Designing a minibinder for a Serratia odorifera protein

The target is the pyrroline-5-carboxylate reductase catalytic N-terminal domain-containing protein of Serratia odorifera, possibly just one domain of it: MKKIGILGVDELTAQLVRQLFLAAPDAQVFLSPGQPERINALAMDFPCWTMADNQAVIDEAELLLVSWPLYALPELASQIRLRPAQMLIYLTAGLPAAVLRQIFRHDHCVIMSQATPLAPRRPDALAIAPGTPIQQIFALLNEMPMLIGGVDTIEISWQATP

The starting binder has 93 residues: MEEEEELSEEEIEEIKEEIKRVYEAWFEIFIEAIEESENIEDGEAVYEFVKSVMKENASAVGPKVYDGVKDFIEELMELMEEVYEEWMKRMRR

Predicted structure:
């Protein structure tokens, strides 16, 4: 399994990290700084690496999962340096691929949006079956071909069930 | 009862400058993303998305700071609309 960096430890990403460790106890996860209570809770429950800053996460990671306020994305992008081979995965719905690439000036960007019955489907989006374990989703992302000059949208259904 | 911490004059000016930088960055992203767009559907999605982000940012700024950057934000959003309309004319010929 590739090393996974979390940029933005919030309720959604904390839940994804918990699901990942439950499915793959040997996962390698690197957490950016955030609310100390949330960071400490994850680190006490699972063997996460708590990093000193965002760049320290990037330096370790092969896959970057980003959950960040939209208005602050350009500032984040200006403060970090990505390697060309890294895959950046942004958690949102409705973000145009061209915007994400321009924000980060990075070709290997994937939009991971939750498919809903009410959301319009993109014809070129990769649809992942509901209920697919999170570890299998990350394994698929590791094996997908990189597209130069394009952005792939992946519609993923995942549910946090206690 | 709401209690707000009073911000110094220097703190207010620093926040104003940060907000202007954020809006300038989104404007630049829009310019590059719209020129990358190859069809009307993609360009419209870019415009509507960036417009919605800039509107949401404006509503999230406290009223004291907003008054100081309002004209700047409005000018950028007007310019963004002009760029979009010019791009649309080129796409429709």
């Amino acid at each position: 399994m590739k090393k996974i960096g979390i940029l933005g430890v919030d309720e959604l990403t904390a839940q994804l990290v918990r699901q990942l460790f439950l499915a793959a106890p040997d996962a390698q996860v690197f957490l950016s700084p955030g609310q100390p209570e949330r960071i400490n809770a994850l680190a006490m429950d699972f063997p996460c690496w708590t990093m000193a800053d965002n760049q320290a996460v990037i330096d370790e990671a092969e896959l970057l999962l980003v959950s960040w306020p939209l208005y602050a994305l350009p500032e984040l992008a200006s403060q970090i340096r990505l390697r060309p081979a890294q895959m950046l995965i942004y958690l949102t719905a409705g973000l145009p691929a061209a915007v994400l690439r321009q924000i980060f000036r990075h070709d290997h960007c994937v939009i991971m949006s939750q498919a809903t019955p009410l959301a319009p489907r993109r014809p070129d989006a990769l649809a992942i079956a509901p209920g697919t374990p999170i570890q299998q989703i990350f394994a698929l992302l590791n094996e997908m071909p990189m597209l130069i000059g394009g952005v792939d949208t992946i519609e993923i259904s995942w549910q946090a069930t206690p | 009862m709401e209690e707000e911490e009073e911000l110094s004059e220097e703190e207010i000016e620093e926040i104003k400058e940060e907000i202007k930088r954020v809006y300038e960055a989104w404007f630049e992203i829009f310019i590059e993303a719209i020129e990358e767009s190859e069809n009307i559907e993609d360009g419209e999605a870019v415009y509507e998305f960036v417009k919605s982000v800039m509107k949401e940012n404006a509503s999230a700024v406290g009223p004291k700071v907003y008054d100081g950057v309002k004209d700047f934000i409005e000018e950028l959003m007007e310019l963004m609309e002009e760029v979009y309309e010019e791009w649309m004319k080129r796409m429709r010929r």

The site is mostly helical. Target residues Leu70, Tyr71, Pro74, Pro96, Val99 and Ile103 offer a largely nonpolar surface, accompanied by the polar Glu75, Arg101 and Gln102. The binder meets it with helices 1 and 2.

All structures and binding outcomes here come from computed models of the complex, not from measurements. Each design is built on the best so far, the incumbent, and compared with it. Changes always refer to binder residues.

Q: Binder Glu32 in helix 1 rests against target Gln102, and binder Ala45 in helix 2 grazes target Pro96. What do p.Glu32Phe and p.Ala45Pro do together?

A: They give a poorer predicted binder with no reliable placement, and are dropped. Proline may disturb helix 2, but neither change is tested alone.

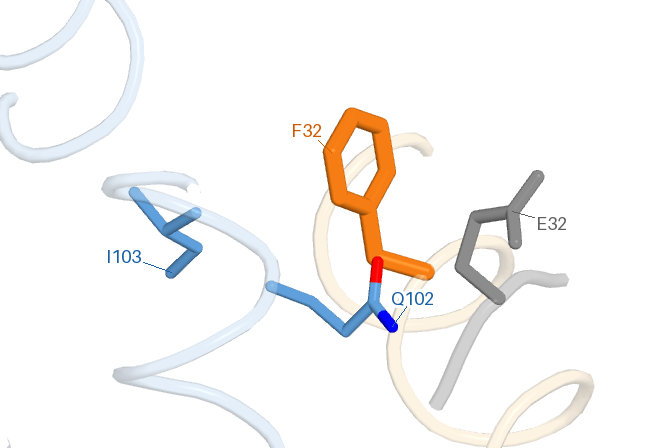
The p.Glu32Phe change, with the old side chain gray, the new one orange, and target Gln102 and Ile103 blue. Dashes in these pictures mark polar contacts in a single prediction; some don't hold up in repeat predictions, and the text doesn't count them.

Q: Binder Ile29 in helix 1 lies against target Pro74, Val99 and Ile103. How does p.Ile29Met fare?

A: It is predicted to destabilize the complex, so the incumbent stays. No clear binding arrangement emerges; flexible methionine may fit this patch less well than branched isoleucine.

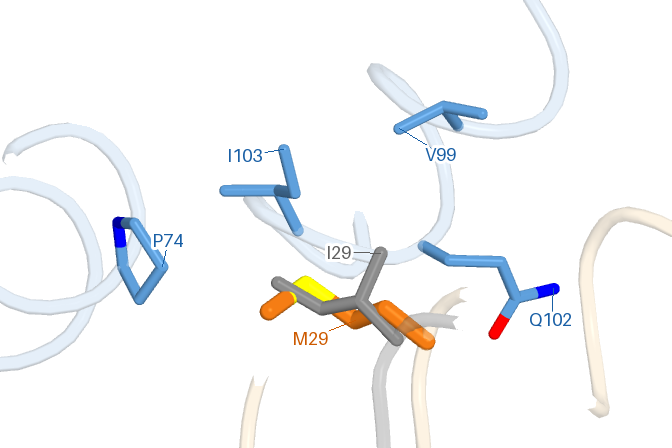
The p.Ile29Met change beside target Pro74, Val99, Gln102 and Ile103.

Q: What about p.Ile29Val, a smaller branched residue facing the same patch?

A: This design is also expected to be a weaker binder, and Ile29 remains. Its placement is uncertain, but the lost carbon may be needed to fill the space.

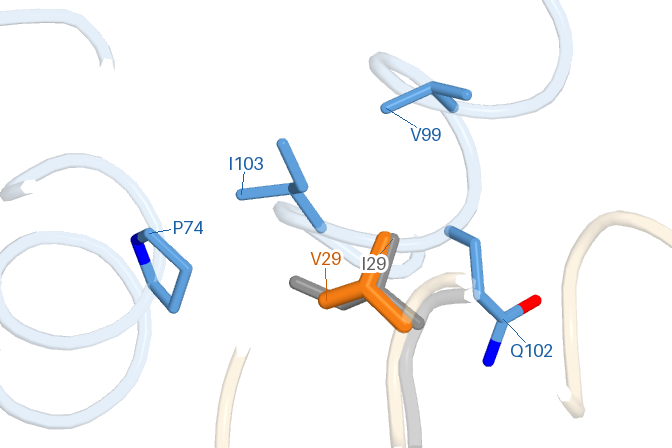
Target Pro74, Val99, Gln102 and Ile103 around p.Ile29Val.

Q: Binder Val50 in helix 2 just brushes target Val99. What follows from p.Val50Thr?

A: Predicted binding is about the same, and the incumbent is retained. Threonine brushes Val99 too, suggesting that this marginal contact tolerates a polar residue of similar shape.

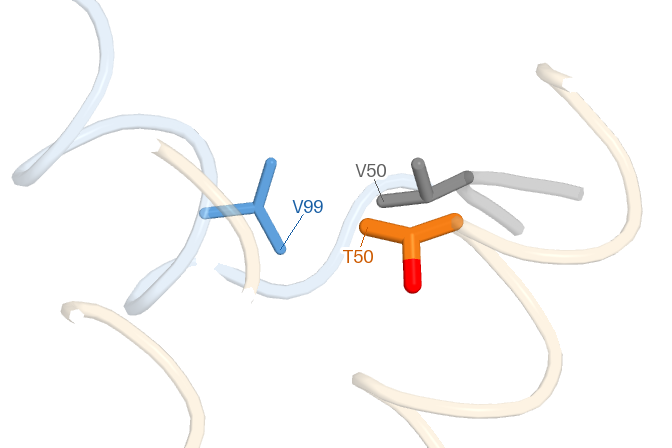
The p.Val50Thr change near target Val99.

Q: Binder Ile19 in helix 1 has no lasting contact with the target. Does p.Ile19Thr matter?

A: It yields a better predicted binder, which becomes the incumbent. Threonine makes no lasting contact either, so the contacts leave the gain unexplained.

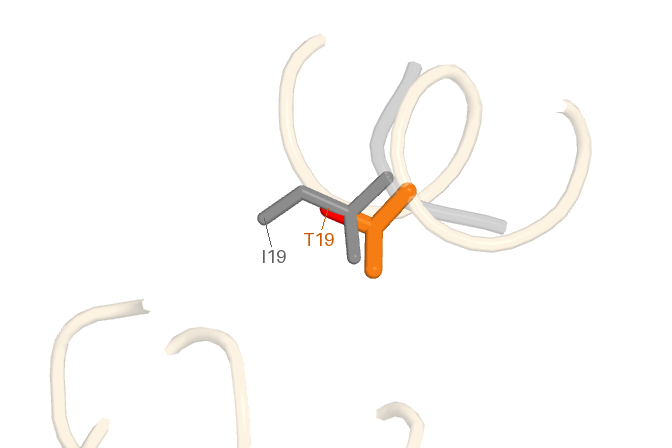
The p.Ile19Thr change, with no target residue near enough to draw.

Q: In binder helix 1, Tyr23 makes no consistent target contact, while Ala25 now only skims target Pro74. What happens with p.Tyr23Ser and p.Ala25Met?

A: The pair is predicted to stabilize the complex and is carried forward. Binder Met25 settles against target Pro74, Ser23 finds no consistent partner, and binder Trp26 loses touch with target Leu70. Fuller coverage of the proline may help, though the two changes cannot be separated.

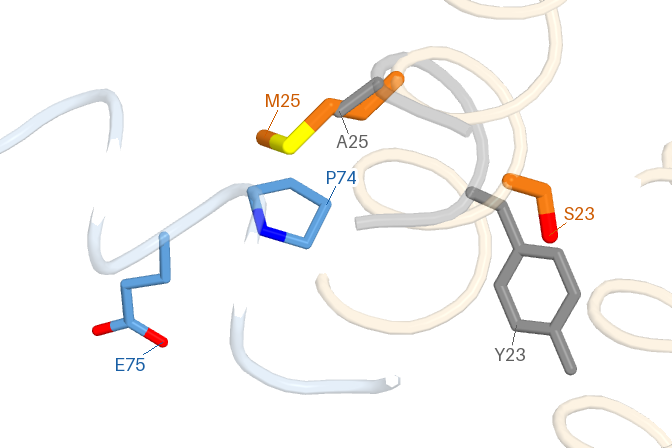
The p.Ala25Met and p.Tyr23Ser changes with target Pro74 and Glu75.

Q: Binder Trp26 in helix 1 presses against target Pro74 and Ile103. What is the effect of p.Trp26Val?

A: A much weaker binder is expected, and tryptophan stays. The design has no dependable placement, probably because valine cannot cover the nonpolar surface that the broad indole ring spans.

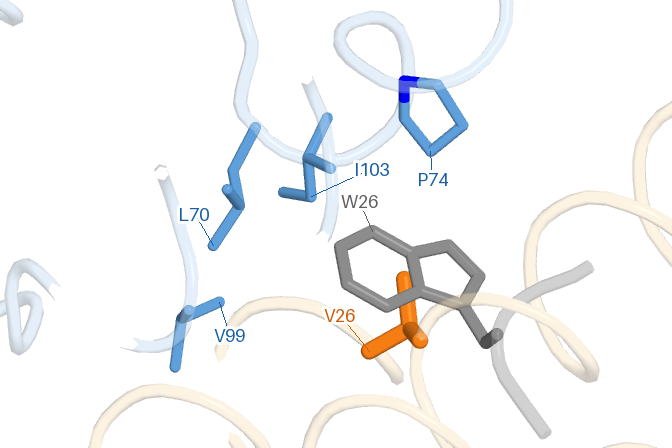
The p.Trp26Val change among target Leu70, Pro74, Val99 and Ile103.

Q: Binder Glu18 in helix 1 lies near target Glu75 in the starting model but has no steady contact in the incumbent. What does p.Glu18Arg do?

A: It is predicted to stabilize the complex and joins the incumbent. Arginine lies against Glu75 and forms a salt bridge, so charge pairing is the likely reason. Binder Trp26 also regains contact with target Leu70 and Tyr71, including a hydrogen bond to the Tyr71 backbone.

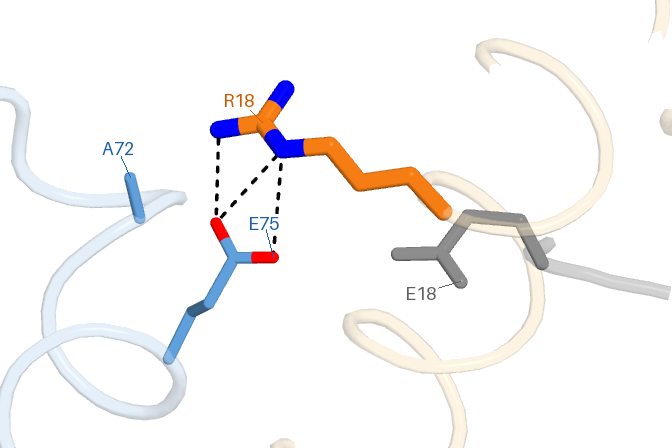
The p.Glu18Arg change with target Ala72 and Glu75.

Q: Binder Val22 in helix 1 contacts target Tyr71 and Glu75. How does p.Val22Trp turn out?

A: The design is a far poorer predicted binder and is discarded. Its position on the target is unresolved; tryptophan is plausibly too bulky for this space.

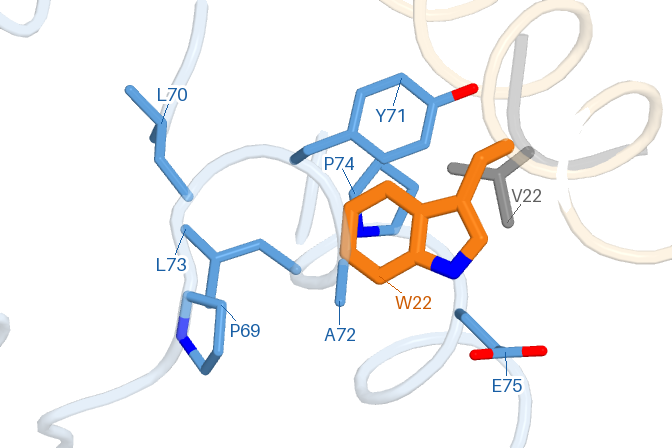
The p.Val22Trp variant laid onto the earlier pose, beside target residues Pro69 through Glu75.

Q: Binder Ile29 currently touches target Pro74 and Ile103. What comes of p.Ile29Tyr?

A: It is predicted to destabilize the complex greatly, leaving no trustworthy arrangement, and is not kept. Together with the methionine and valine results, this suggests that the patch prefers isoleucine's particular size and shape.

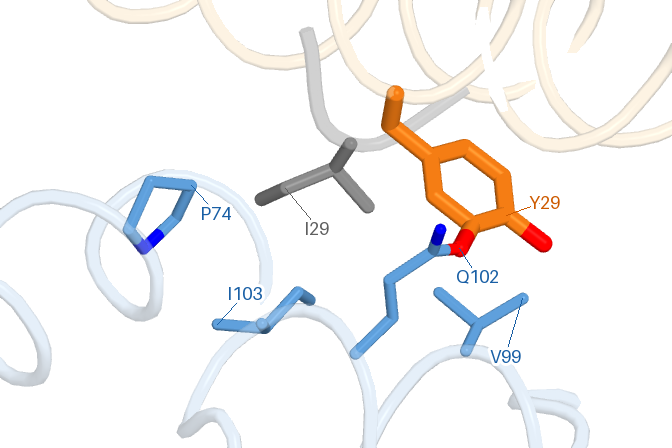
The p.Ile29Tyr change facing target Pro74, Val99, Gln102 and Ile103.

Q: Binder Glu36 in helix 1 touches target Ala98, forms a salt bridge with Arg101 and hydrogen-bonds to Gln102. What about p.Glu36Met?

A: The result is a poorer predicted binder, so glutamate remains. Methionine merely grazes Gln102, and losing the polar interactions probably accounts for the decline.

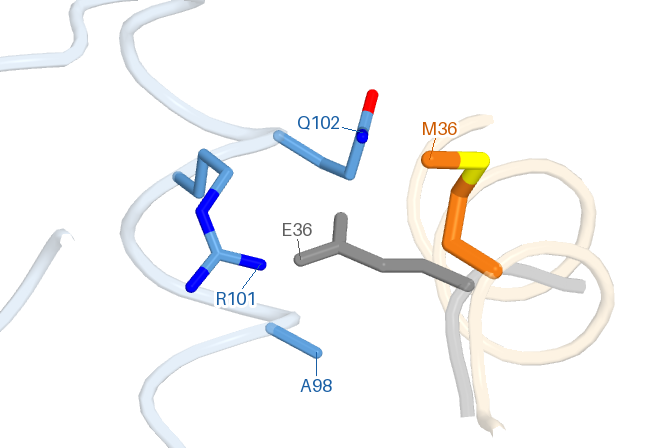
The p.Glu36Met change with target Ala98, Arg101 and Gln102.

Q: Binder Ser23 and Asn57, the latter in helix 2, both hydrogen-bond to target Tyr71 in the incumbent, while binder Ile29 and Glu36 hold the contacts just described. How do p.Ser23Gln, p.Ile29Thr, p.Glu36Leu and p.Asn57Tyr fare together?

A: This design is expected to be a much weaker binder and is set aside. It cannot be placed reliably. Lost packing at position 29 and lost charge at 36 would fit earlier results, but no single change can be blamed.

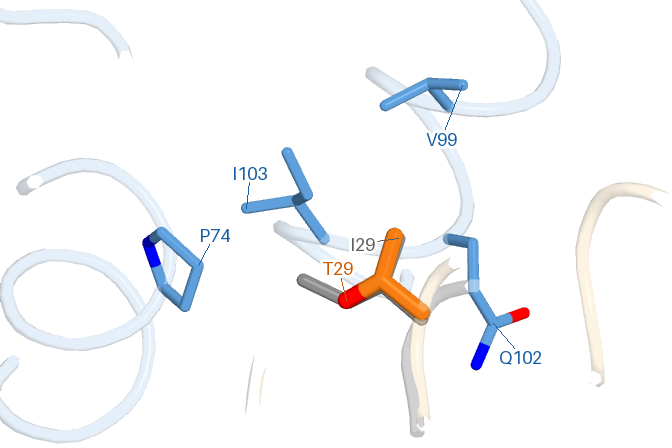
The p.Ile29Thr change near target Pro74, Val99, Gln102 and Ile103.

Q: Binder Arg18 lies along target Glu75 and pairs with its charge. What follows from p.Arg18Asn?

A: A large destabilization of the complex is predicted, and arginine stays. Short, neutral asparagine hardly reaches Glu75, supporting the idea that the salt bridge matters.

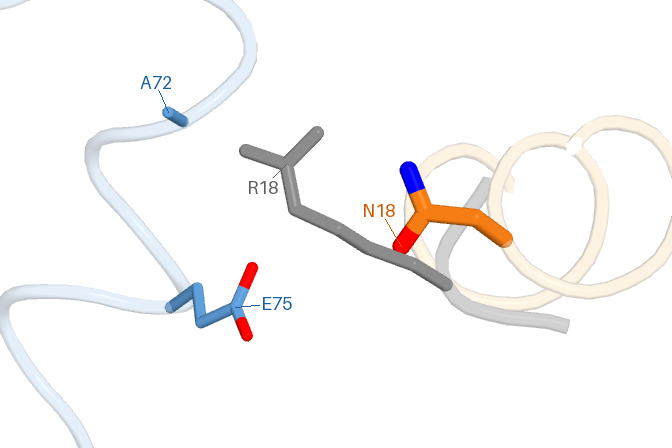
Target Ala72 and Glu75 beside p.Arg18Asn.

Q: Binder Val22 touches target Tyr71 and Glu75, and binder Glu32 touches target Gln102. Binder Glu35 in helix 1 and Ala60 in helix 2 lack steady target contacts. What do p.Val22Ile, p.Glu32Leu, p.Glu35Lys and p.Ala60Gln do?

A: The combination is expected to be a stronger binder and becomes the incumbent. Binder Ile22 and Leu32 keep their predecessors' partners, Lys35 has no steady one, and Gln60 brushes target Tyr71. Added nonpolar packing may contribute, but the credit belongs to the set.

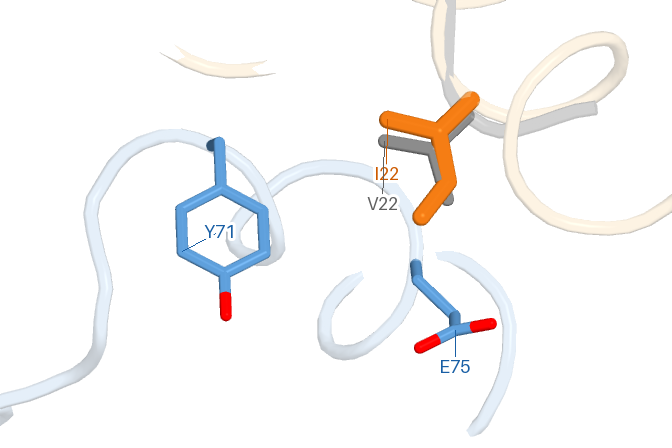
The p.Val22Ile change with target Tyr71 and Glu75.

Q: Binder Ala45 lightly touches target Pro96. What is the effect of p.Ala45Glu?

A: It makes a far poorer predicted binder with no settled placement, and alanine is kept. A larger, charged group may be unwelcome beside this target loop, though so light a contact hardly explains the size of the loss.

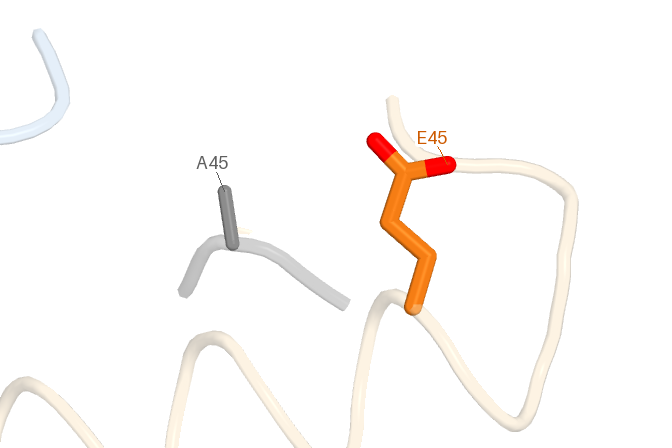
The p.Ala45Glu variant laid onto the earlier pose, with no target residue close enough to draw.

The best design overall carries p.Glu18Arg, p.Ile19Thr, p.Val22Ile, p.Tyr23Ser, p.Ala25Met, p.Glu32Leu, p.Glu35Lys and p.Ala60Gln. It is a far better predicted binder than the start, with a confidently modelled interface. Its sequence is: MEEEEELSEEEIEEIKERTKRISEMWFEIFILAIKESENIEDGEAVYEFVKSVMKENASQVGPKVYDGVKDFIEELMELMEEVYEEWMKRMRR

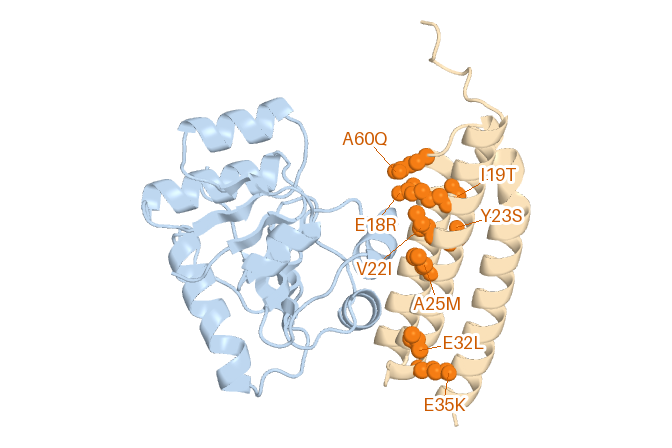
The final complex, with the target pale blue, the binder pale orange and side chains that differ from the start as orange spheres.

The predictions favor a closely fitted nonpolar center. Binder Trp26 spans target Leu70, Tyr71, Pro74, Val99 and Ile103, and isoleucine is the best residue tried at position 29. Medium-sized hydrophobic residues at binder positions 22, 25 and 32 are compatible with this center, although each final choice arrives alongside other changes. From helix 2, binder Phe49 covers target Leu70 and the Gly94 to Pro96 loop, flanked by binder Val46 and Val53; these positions remain untested.

Around that center, the predictions favor complementary charges: binder Arg18, alongside the unchanged Arg21, for target Glu75, and binder Glu36 for target Arg101 and Gln102. They disfavor removing the charge at binder position 18 or 36, shrinking Trp26, reshaping Ile29, or placing tryptophan at 22 or glutamate at 45.